The target was a DUF262 domain-containing protein from Gammaproteobacteria, or possibly a single domain of it.

Target sequence: MAGANKIMSSNPRLASLLSDVERGNIKIPAFQRDYVWIDEQIMGLLDSIYCGYPVGSLLLWSTREELKHERNVGGFNLPSLADEYPVSYVLDGQQRLTTLFGVFNSDKDTNDKELAARFNVCFIPSTKEFVHASVADPTNSINLNAILDTTKLLPEMQKFSTEDQKEIAALTEKI

Starting minibinder sequence: GESLSPAEAEIIALSLRKQVPSLSRSELQRIYNFFKENVSDDDDDDEVKAFEALLERLIRQRQ

The predicted pose of the binder on its target:
Amino acid sequence: MAGANKIMSSNPRLASLLSDVERGNIKIPAFQRDYVWIDEQIMGLLDSIYCGYPVGSLLLWSTREELKHERNVGGFNLPSLADEYPVSYVLDGQQRLTTLFGVFNSDKDTNDKELAARFNVCFIPSTKEFVHASVADPTNSINLNAILDTTKLLPEMQKFSTEDQKEIAALTEKI
Amino acid sequence: GESLSPAEAEIIALSLRKQVPSLSRSELQRIYNFFKENVSDDDDDDEVKAFEALLERLIRQRQ
């Protein structure tokens, strides 16, 4: 296909992006550096997304070539699926992608519990802030791992006032 | 983690050679940084070195 071996800057919708990572359509090359963001960078990314600030695109290389790649993102194991070429390798934006995958999948299977715990992040609708679950009040916060899964989101929404539910909905629109 | 092998680096460089003249300065800089961060000095490759030099020239021209 004419699109193979092509570089692209990409800003896809989050649910599509994470699905592409899970299915292996987007891959992190094995030679990429370890996850190095600190908690402030994690929260800063989420704040920027919520406020509608630019967060940068992923730089992707679409190809039929096979590089060594990770079957794990942020400590979370990916399903074993057959590759469908062309696939896209992340050349830049790996820390951002790993962060996004981690915070929205923080309750999933992991082979690195210390790293995975870093992504356990909650949103406080009344203050519009993101905080780690270890310091969050569960009566006024929602974990990001519930935001993209309606079977988790609907029960969680019942905890909140109509005004706070509106802020959670606003967050889902900005993702 | 693992380093980018000389063969992998060459494949990427050759795959992108025709496209890079049309890229923005920002995209060129991000590709250049990718190579500088992931290509070992011990694994010098003439095609990769030529590609990095091309990127440097294009980045300067877009300043």
């Amino acid at each position: 296909m004419a699109g193979a071996n092509k570089i692209m800057s990409s800003n896809p919708r989050l649910a599509s992006l994470l699905s592409d990572v899970e299915r292996g359509n987007i891959k992190i090359p094995a030679f990429q550096r370890d996850y190095v963001w600190i908690d402030e960078q994690i929260m800063g990314l989420l704040d920027s997304i919520y406020c509608g600030y630019p967060v940068g695109s992923l730089l992707l290389w679409s190809t039929r070539e096979e590089l060594k790649h990770e079957r794990n993102v942020g400590g979370f194991n990916l399903p074993s699926l057959a590759d469908e070429y062309p696939v896209s390798y992340v050349l830049d934006g790996q820390q951002r992608l790993t962060t996004l995958f981690g915070v929205f999948n923080s309750d999933k299977d992991t082979n690195d519990k210390e790293l995975a715990a870093r992504f356990n992040v909650c949103f406080i609708p009344s203050t519009k802030e993101f905080v780690h679950a270890s310091v969050a009040d569960p009566t006024n916060s929602i974990n990001l791992n519930a935001i993209l899964d309606t079977t988790k989101l609907l029960p969680e929404m019942q905890k909140f006032s109509t005004e706070d539910q509106k802020e959670i909905a606003a967050l889902t629109e900005k993702i | 983690g693992e380093s980018l092998s000389p063969a992998e680096a060459e494949i990427i460089a050759l795959s992108l050679r025709k496209q890079v003249p049309s890229l923005s300065r920002s995209e060129l800089q991000r590709i250049y940084n990718f190579f500088k961060e992931n290509v070992s000095d011990d694994d010098d490759d003439d095609e990769v070195k030529a590609f990095e030099a091309l990127l440097e020239r294009l980045i300067r021209q877009r300043q």

All structures and binding effects described here were predicted by computation, and none was measured.

## Trial 1: position 4

The first trial put methionine in place of the binder's Leu4, a loop residue that rested against the target's Phe31. Basically, the replacement pushed predicted binding upward, and the variant became the working design.

Met4 still lay against Phe31. The binder's Glu8 now reached that ring too, while its Ile11 lost contact with the target's Trp61. Methionine's longer, more flexible side chain may have settled better on the aromatic surface.

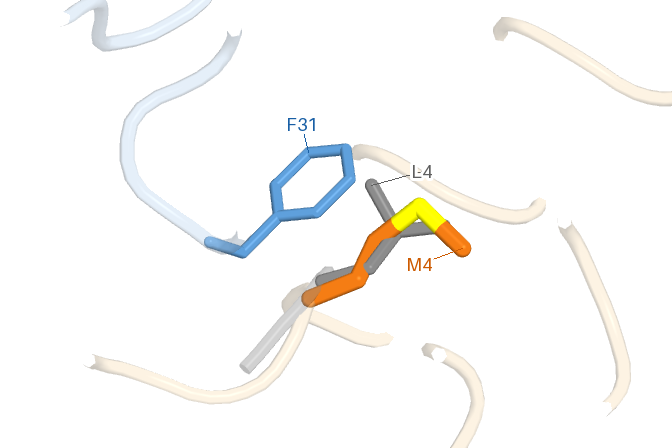
Methionine in place of Leu4 beside the target's Phe31, with the old side chain gray, the new one orange and target residues blue. Here and below, any dashes link polar atoms that lie close in one sampled model; the text counts only contacts that most of the models share.

## Trial 2: positions 3 and 27

Tyrosine went in place of Ser3, which only grazed the target's Phe31, and isoleucine in place of Glu27, which hydrogen-bonded from the second helix to the target's Ser9. The effect on predicted binding, judged against the working design, was an improvement, and both were carried forward.

Tyr3 remained at the fringe, whereas Ile27 traded the hydrogen bond for packing against the target's Leu59. Pairing two hydrophobic side chains was a plausible source of the gain, though neither replacement was tested alone.

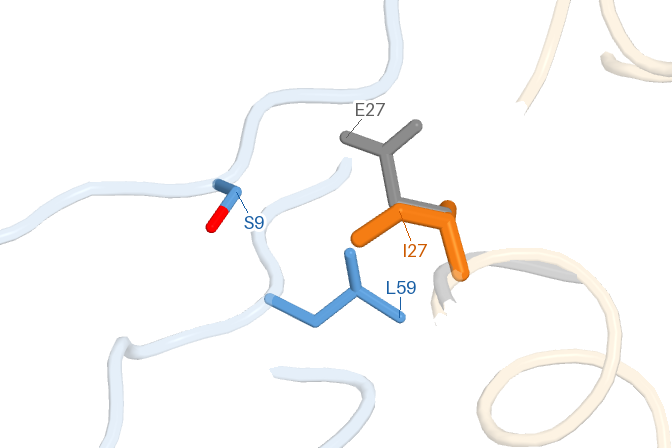
Isoleucine in place of Glu27, with the target's Ser9 and Leu59.

## Trial 3: positions 12 and 34

This trial put tyrosine in place of Ile12, which touched the target's Trp61 from the first helix, and histidine in place of Phe34, which met the target's Phe31 and Leu91 from the second. Carrying both, the modelled complex appeared far less stable than with the working design, and they were dropped.

The variant could not be placed reliably on the target, so its contacts were unknown. Both replacements brought polar groups to hydrophobic surfaces, and either could have been responsible.

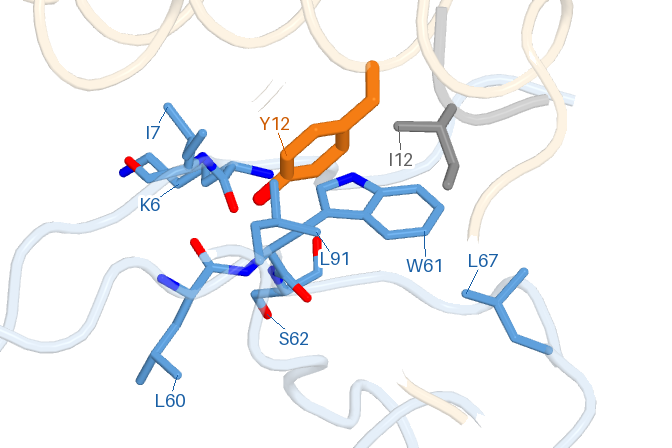
Tyrosine in place of Ile12, laid onto the earlier design's pose near the target's Ile7, Trp61, Leu67 and Leu91.

## Trial 4: positions 4 and 23

Leucine returned in place of Met4, against the target's Phe31, and phenylalanine went in place of Leu23, a loop residue touching the target's Ile7. On this prediction, the pair would have made binding weaker, so neither was kept.

Both new residues retained those partners, but the binder's Gln19 lost its hydrogen bond to the backbone of Ile7. Undoing the first trial's gain probably explained part of the decline, leaving Phe23's share uncertain.

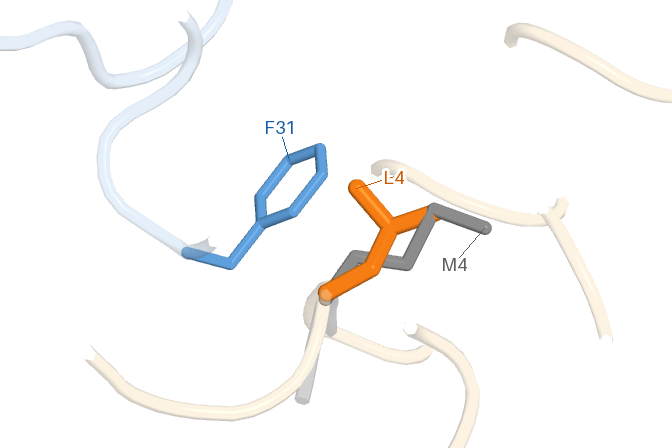
Leucine in place of Met4, beside the target's Phe31.

## Trial 5: positions 12 and 19

Methionine went in place of Ile12, next to the target's Trp61, and leucine in place of Gln19, which hydrogen-bonded to the backbone of the target's Ile7. Together they pushed predicted binding upward, and both joined the working design.

Met12 reached the target's Leu91 as well as Trp61. Leu19 gave up the hydrogen bond but lay along the target's strand at Asn5, Lys6 and Ile7, and the binder's Ser15 gained a backbone hydrogen bond to Asn5. Broader packing probably outweighed the lost bond, although the credit could not be divided between the replacements.

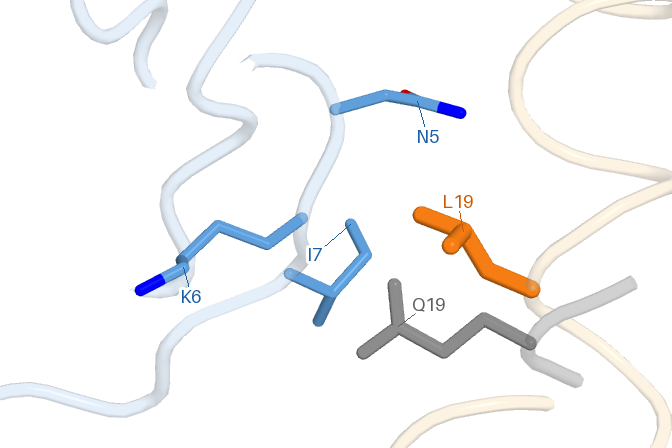
Leucine in place of Gln19, along the target's Asn5, Lys6 and Ile7.

## Trial 6: positions 2 and 16

Aspartate went in place of Glu2, a loop residue on the target's Phe31, and tyrosine in place of Leu16, which touched the target's Ile7 and Trp61 from the first helix. Judged against the working design, the effect was a large reduction in predicted binding, and both were discarded.

No trustworthy binding arrangement emerged. Tyrosine's hydroxyl may have lacked a partner among these hydrophobic neighbors, but a cost from the shorter Asp2 could not be excluded.

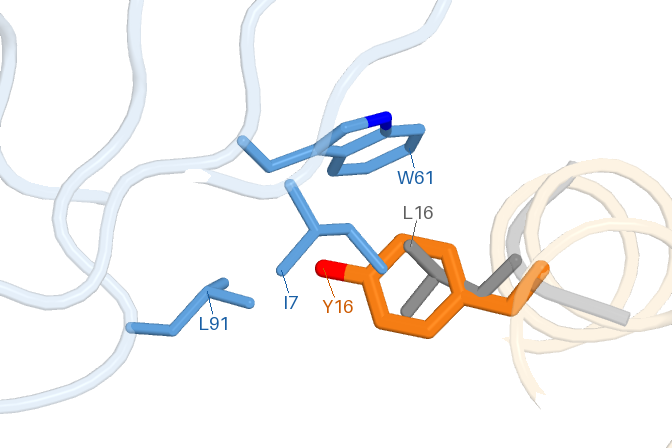
Tyrosine in place of Leu16, with the target's Ile7, Trp61 and Leu91.

## Trial 7: position 16

The sole replacement here was lysine in place of Leu16, the binder residue lying against the target's Ile7 and Trp61. Carrying it, the predicted complex appeared far less stable, and the working design kept its leucine.

The binder's position on the target became uncertain, and this time a single replacement was responsible. Burying a charged group means stripping away its water, a cost that these nonpolar neighbors probably could not repay.

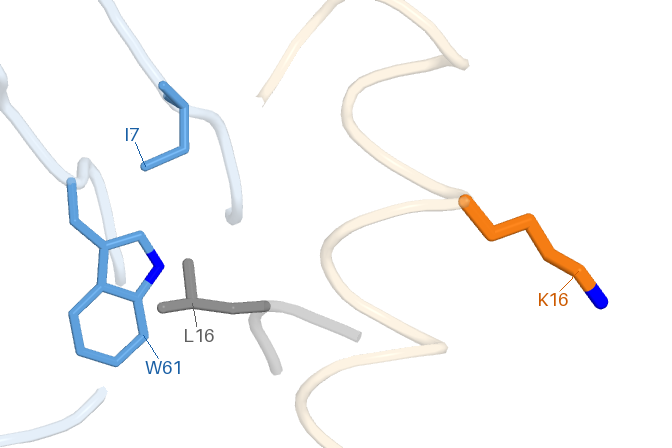
Lysine in place of Leu16, laid onto the earlier design's pose by the target's Ile7 and Trp61.

## Trial 8: positions 30 and 34

Aspartate went in place of Arg30, and tryptophan in place of Phe34. From the second helix, Arg30 formed a salt bridge with the target's Asp92, hydrogen-bonded to Ser57 and its backbone, and leaned on Leu59, despite the like charge of the target's Arg96 nearby. Phe34 touched the target's Phe31, Gln32 and Leu91. On this prediction, the pair would have made binding much weaker, and it was set aside.

There was no dependable structure to inspect. Aspartate would have turned attraction to Asp92 into repulsion, and tryptophan may have been too bulky, but the two effects could not be separated.

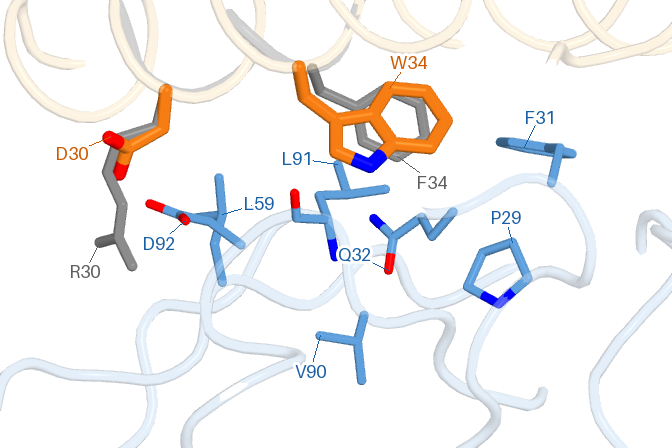
Aspartate in place of Arg30 and tryptophan in place of Phe34, laid onto the earlier design's pose near the target's Phe31, Leu59, Leu91 and Asp92.

## Trial 9: positions 16 and 34

Phenylalanine went in place of Leu16, on the target's Ile7 and Trp61, and threonine in place of Phe34, on the target's Phe31, Gln32 and Leu91. Basically, the pair moved predicted binding almost nowhere, and the working design stood.

Phe16 kept leucine's partners and added Leu91, while Thr34 hydrogen-bonded to the backbone of Leu91. The binder's Met12 also reached the target's Phe31, and its Glu2 met the target's Ala30. These gains may have offset the ring lost from position 34. Since phenylalanine fitted at position 16 here, polarity seemed a likelier problem than size for the earlier tyrosine.

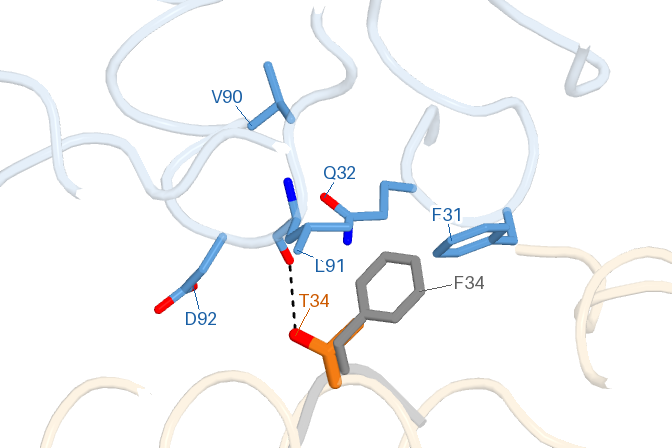
Threonine in place of Phe34, with the target's Phe31, Gln32 and Leu91.

## Trial 10: positions 23 and 27

Isoleucine went in place of Leu23, which touched the target's Ile7, and tyrosine in place of Ile27, which touched the target's Leu59. The predicted effect on binding, relative to the working design, was a steep reduction, so both were dropped.

The prediction gave no credible placement for the binder. Tyrosine may have crowded the space beside Leu59, or isoleucine's branch close to the backbone may have disturbed the binder's loop.

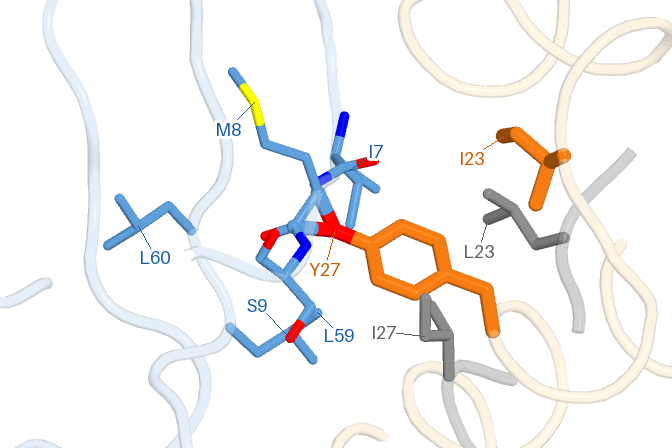
Tyrosine in place of Ile27 and isoleucine in place of Leu23, near the target's Ile7, Ser9 and Leu59.

## Trial 11: position 18

Arginine went in place of Lys18, a first-helix residue that just brushed the target's Asn5. Carrying it, the modelled complex appeared about as stable as before, and the replacement was not adopted.

Arg18 was equally peripheral. Exchanging one long, positive side chain for another at the interface's edge probably left the target with little to distinguish.

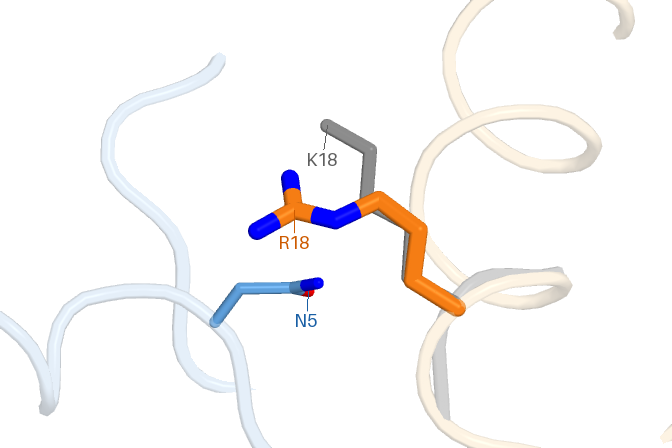
Arginine in place of Lys18, near the target's Asn5.

## Trial 12: position 31

Tryptophan went in place of the binder's Ile31, which met the target's Ile7 from the second helix. On this prediction, it would have made binding far weaker, and isoleucine stayed.

Trp31 still touched Ile7, so the contacts alone did not explain the loss. The large, rigid double ring may have strained the fit in a space suited to a compact side chain.

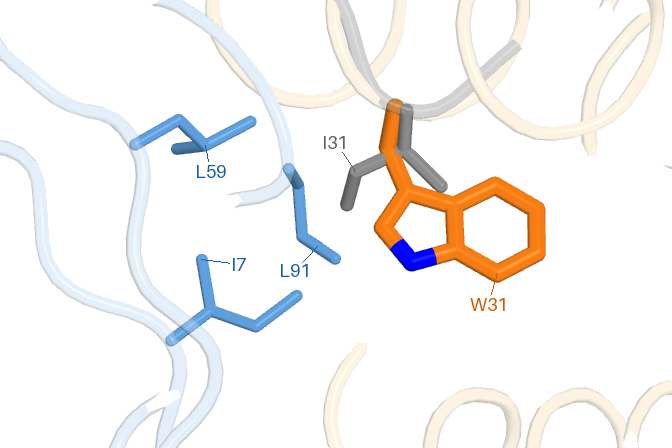
Tryptophan in place of the binder's Ile31, with the target's Ile7, Leu59 and Leu91.

## Trial 13: positions 8 and 19

Aspartate went in place of both Glu8 and Leu19. Glu8 touched the target's Phe31 and Leu67 and hydrogen-bonded to the backbone of Lys68, while Leu19 covered the target's Asn5, Lys6 and Ile7. The pair pushed predicted binding sharply downward and was not kept.

Where this variant would sit was unclear. Asp8, one carbon shorter than glutamate, may have fallen short of Lys68, while Asp19 would have put a charge beside hydrophobic Ile7. Either could have caused the loss.

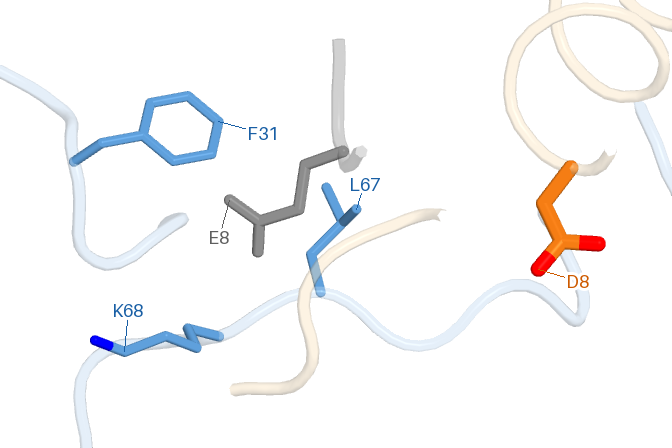
Aspartate in place of Glu8, laid onto the earlier design's pose with the target's Phe31, Leu67 and Lys68.

## Trial 14: positions 2 and 4

Serine went in place of Glu2 and isoleucine in place of Met4, two loop residues resting on the target's Phe31. Judged against the working design, the effect on predicted binding was roughly neutral, and neither was carried forward.

Ser2 only skimmed the target's Ala30 and Phe31, while Ile4 maintained the packing on Phe31. This suggested that Glu2's contact was dispensable and that methionine was not the only suitable hydrophobic residue at position 4.

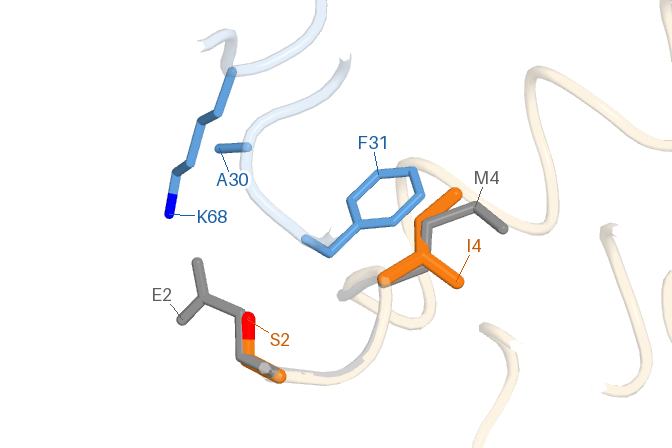
Serine in place of Glu2 and isoleucine in place of Met4, near the target's Ala30, Phe31 and Lys68.

## Trial 15: positions 30 and 37

Tyrosine went in place of Arg30, the partner of the target's Ser57, Leu59 and Asp92, and arginine in place of Glu37, which scarcely reached the target's Arg33. Carrying both, the predicted complex appeared much less stable, and the working design was retained.

Tyr30 lay against Leu59 and Asp92 without the salt bridge or hydrogen bonds. Arg37 merely grazed the target's Leu91, and the binder's Ile31 lost contact with the target's Ile7. Losing Arg30's polar interactions was the likeliest cause, though that replacement was not isolated.

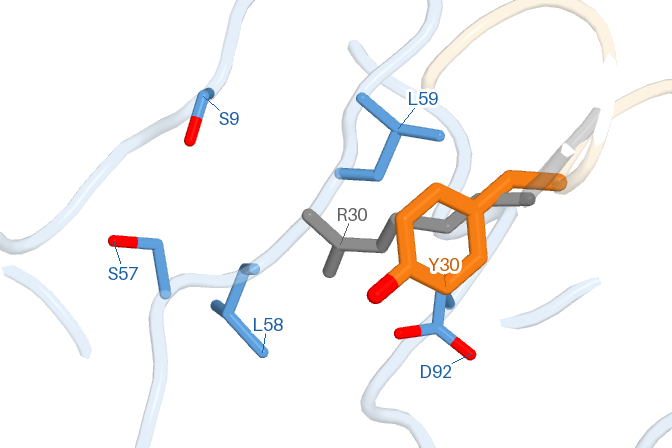
Tyrosine in place of Arg30, with the target's Ser57, Leu59 and Asp92.

## Trial 16: position 38

Histidine went in place of Asn38, which touched the target's Phe31 from the second helix. On this prediction, it would have left binding much the same, so asparagine remained.

His38 kept that contact and added the target's Gln32. The extra contact was perhaps too superficial to matter.

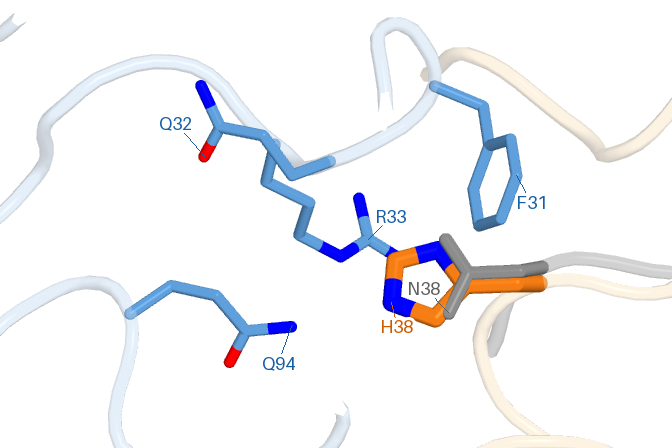
Histidine in place of Asn38, with the target's Phe31 and Gln32.

## Trial 17: position 23

Methionine went in place of Leu23, the binder's loop residue against the target's Ile7. Basically, it pushed predicted binding neither way, and leucine was retained.

Met23 also packed against Ile7, and its similar size and hydrophobic character probably let it do the same job.

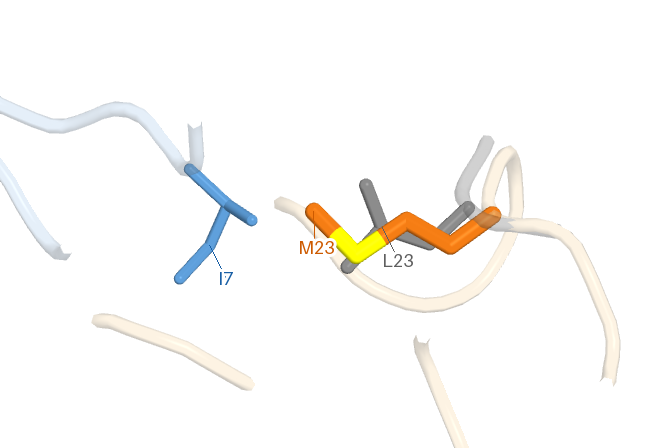
Methionine in place of Leu23, beside the target's Ile7.

## The resulting design

The best design was the one formed in trial 5, carrying Tyr3, Met4, Met12, Leu19 and Ile27. It was predicted to bind far better than the starting minibinder, with a confidently modelled interface.

Final sequence: GEYMSPAEAEIMALSLRKLVPSLSRSILQRIYNFFKENVSDDDDDDEVKAFEALLERLIRQRQ

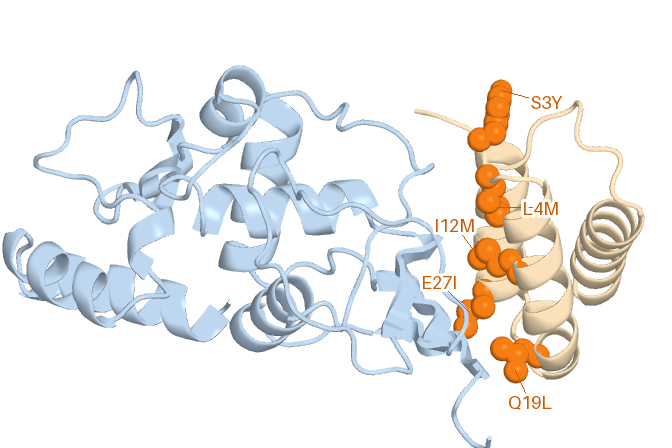
The whole final complex, with the target pale blue, the binder pale orange and side chains that differ from the start as orange spheres.

## What the target wanted

The predictions favored hydrophobic coverage of the target's Ile7, Phe31, Leu59, Trp61 and Leu91. The binder supplied it through methionine at positions 4 and 12, leucine at 16, 19 and 23, isoleucine at 27 and 31, and phenylalanine at 34. Methionine served equally at 23, and paired replacements left room for isoleucine at 4, or phenylalanine at 16 with threonine at 34.

They also favored keeping two long, charged binder residues: Arg30 for the target's Asp92 and Ser57, and Glu8 for the backbone of the target's Lys68, although neither was replaced alone. Binder positions 2, 18 and 38 tolerated some variation without predicted gain.

The clearest things to avoid were lysine at binder position 16 and tryptophan at 31, each of which sharply lowered predicted binding by itself. Tyrosine at 12, 16 or 27, histidine or tryptophan at 34, and aspartate at 19 were suspect on paired evidence only. Overall, the predictions favored well-fitting nonpolar side chains across the hydrophobic surface, with charges kept where the target offered a polar partner.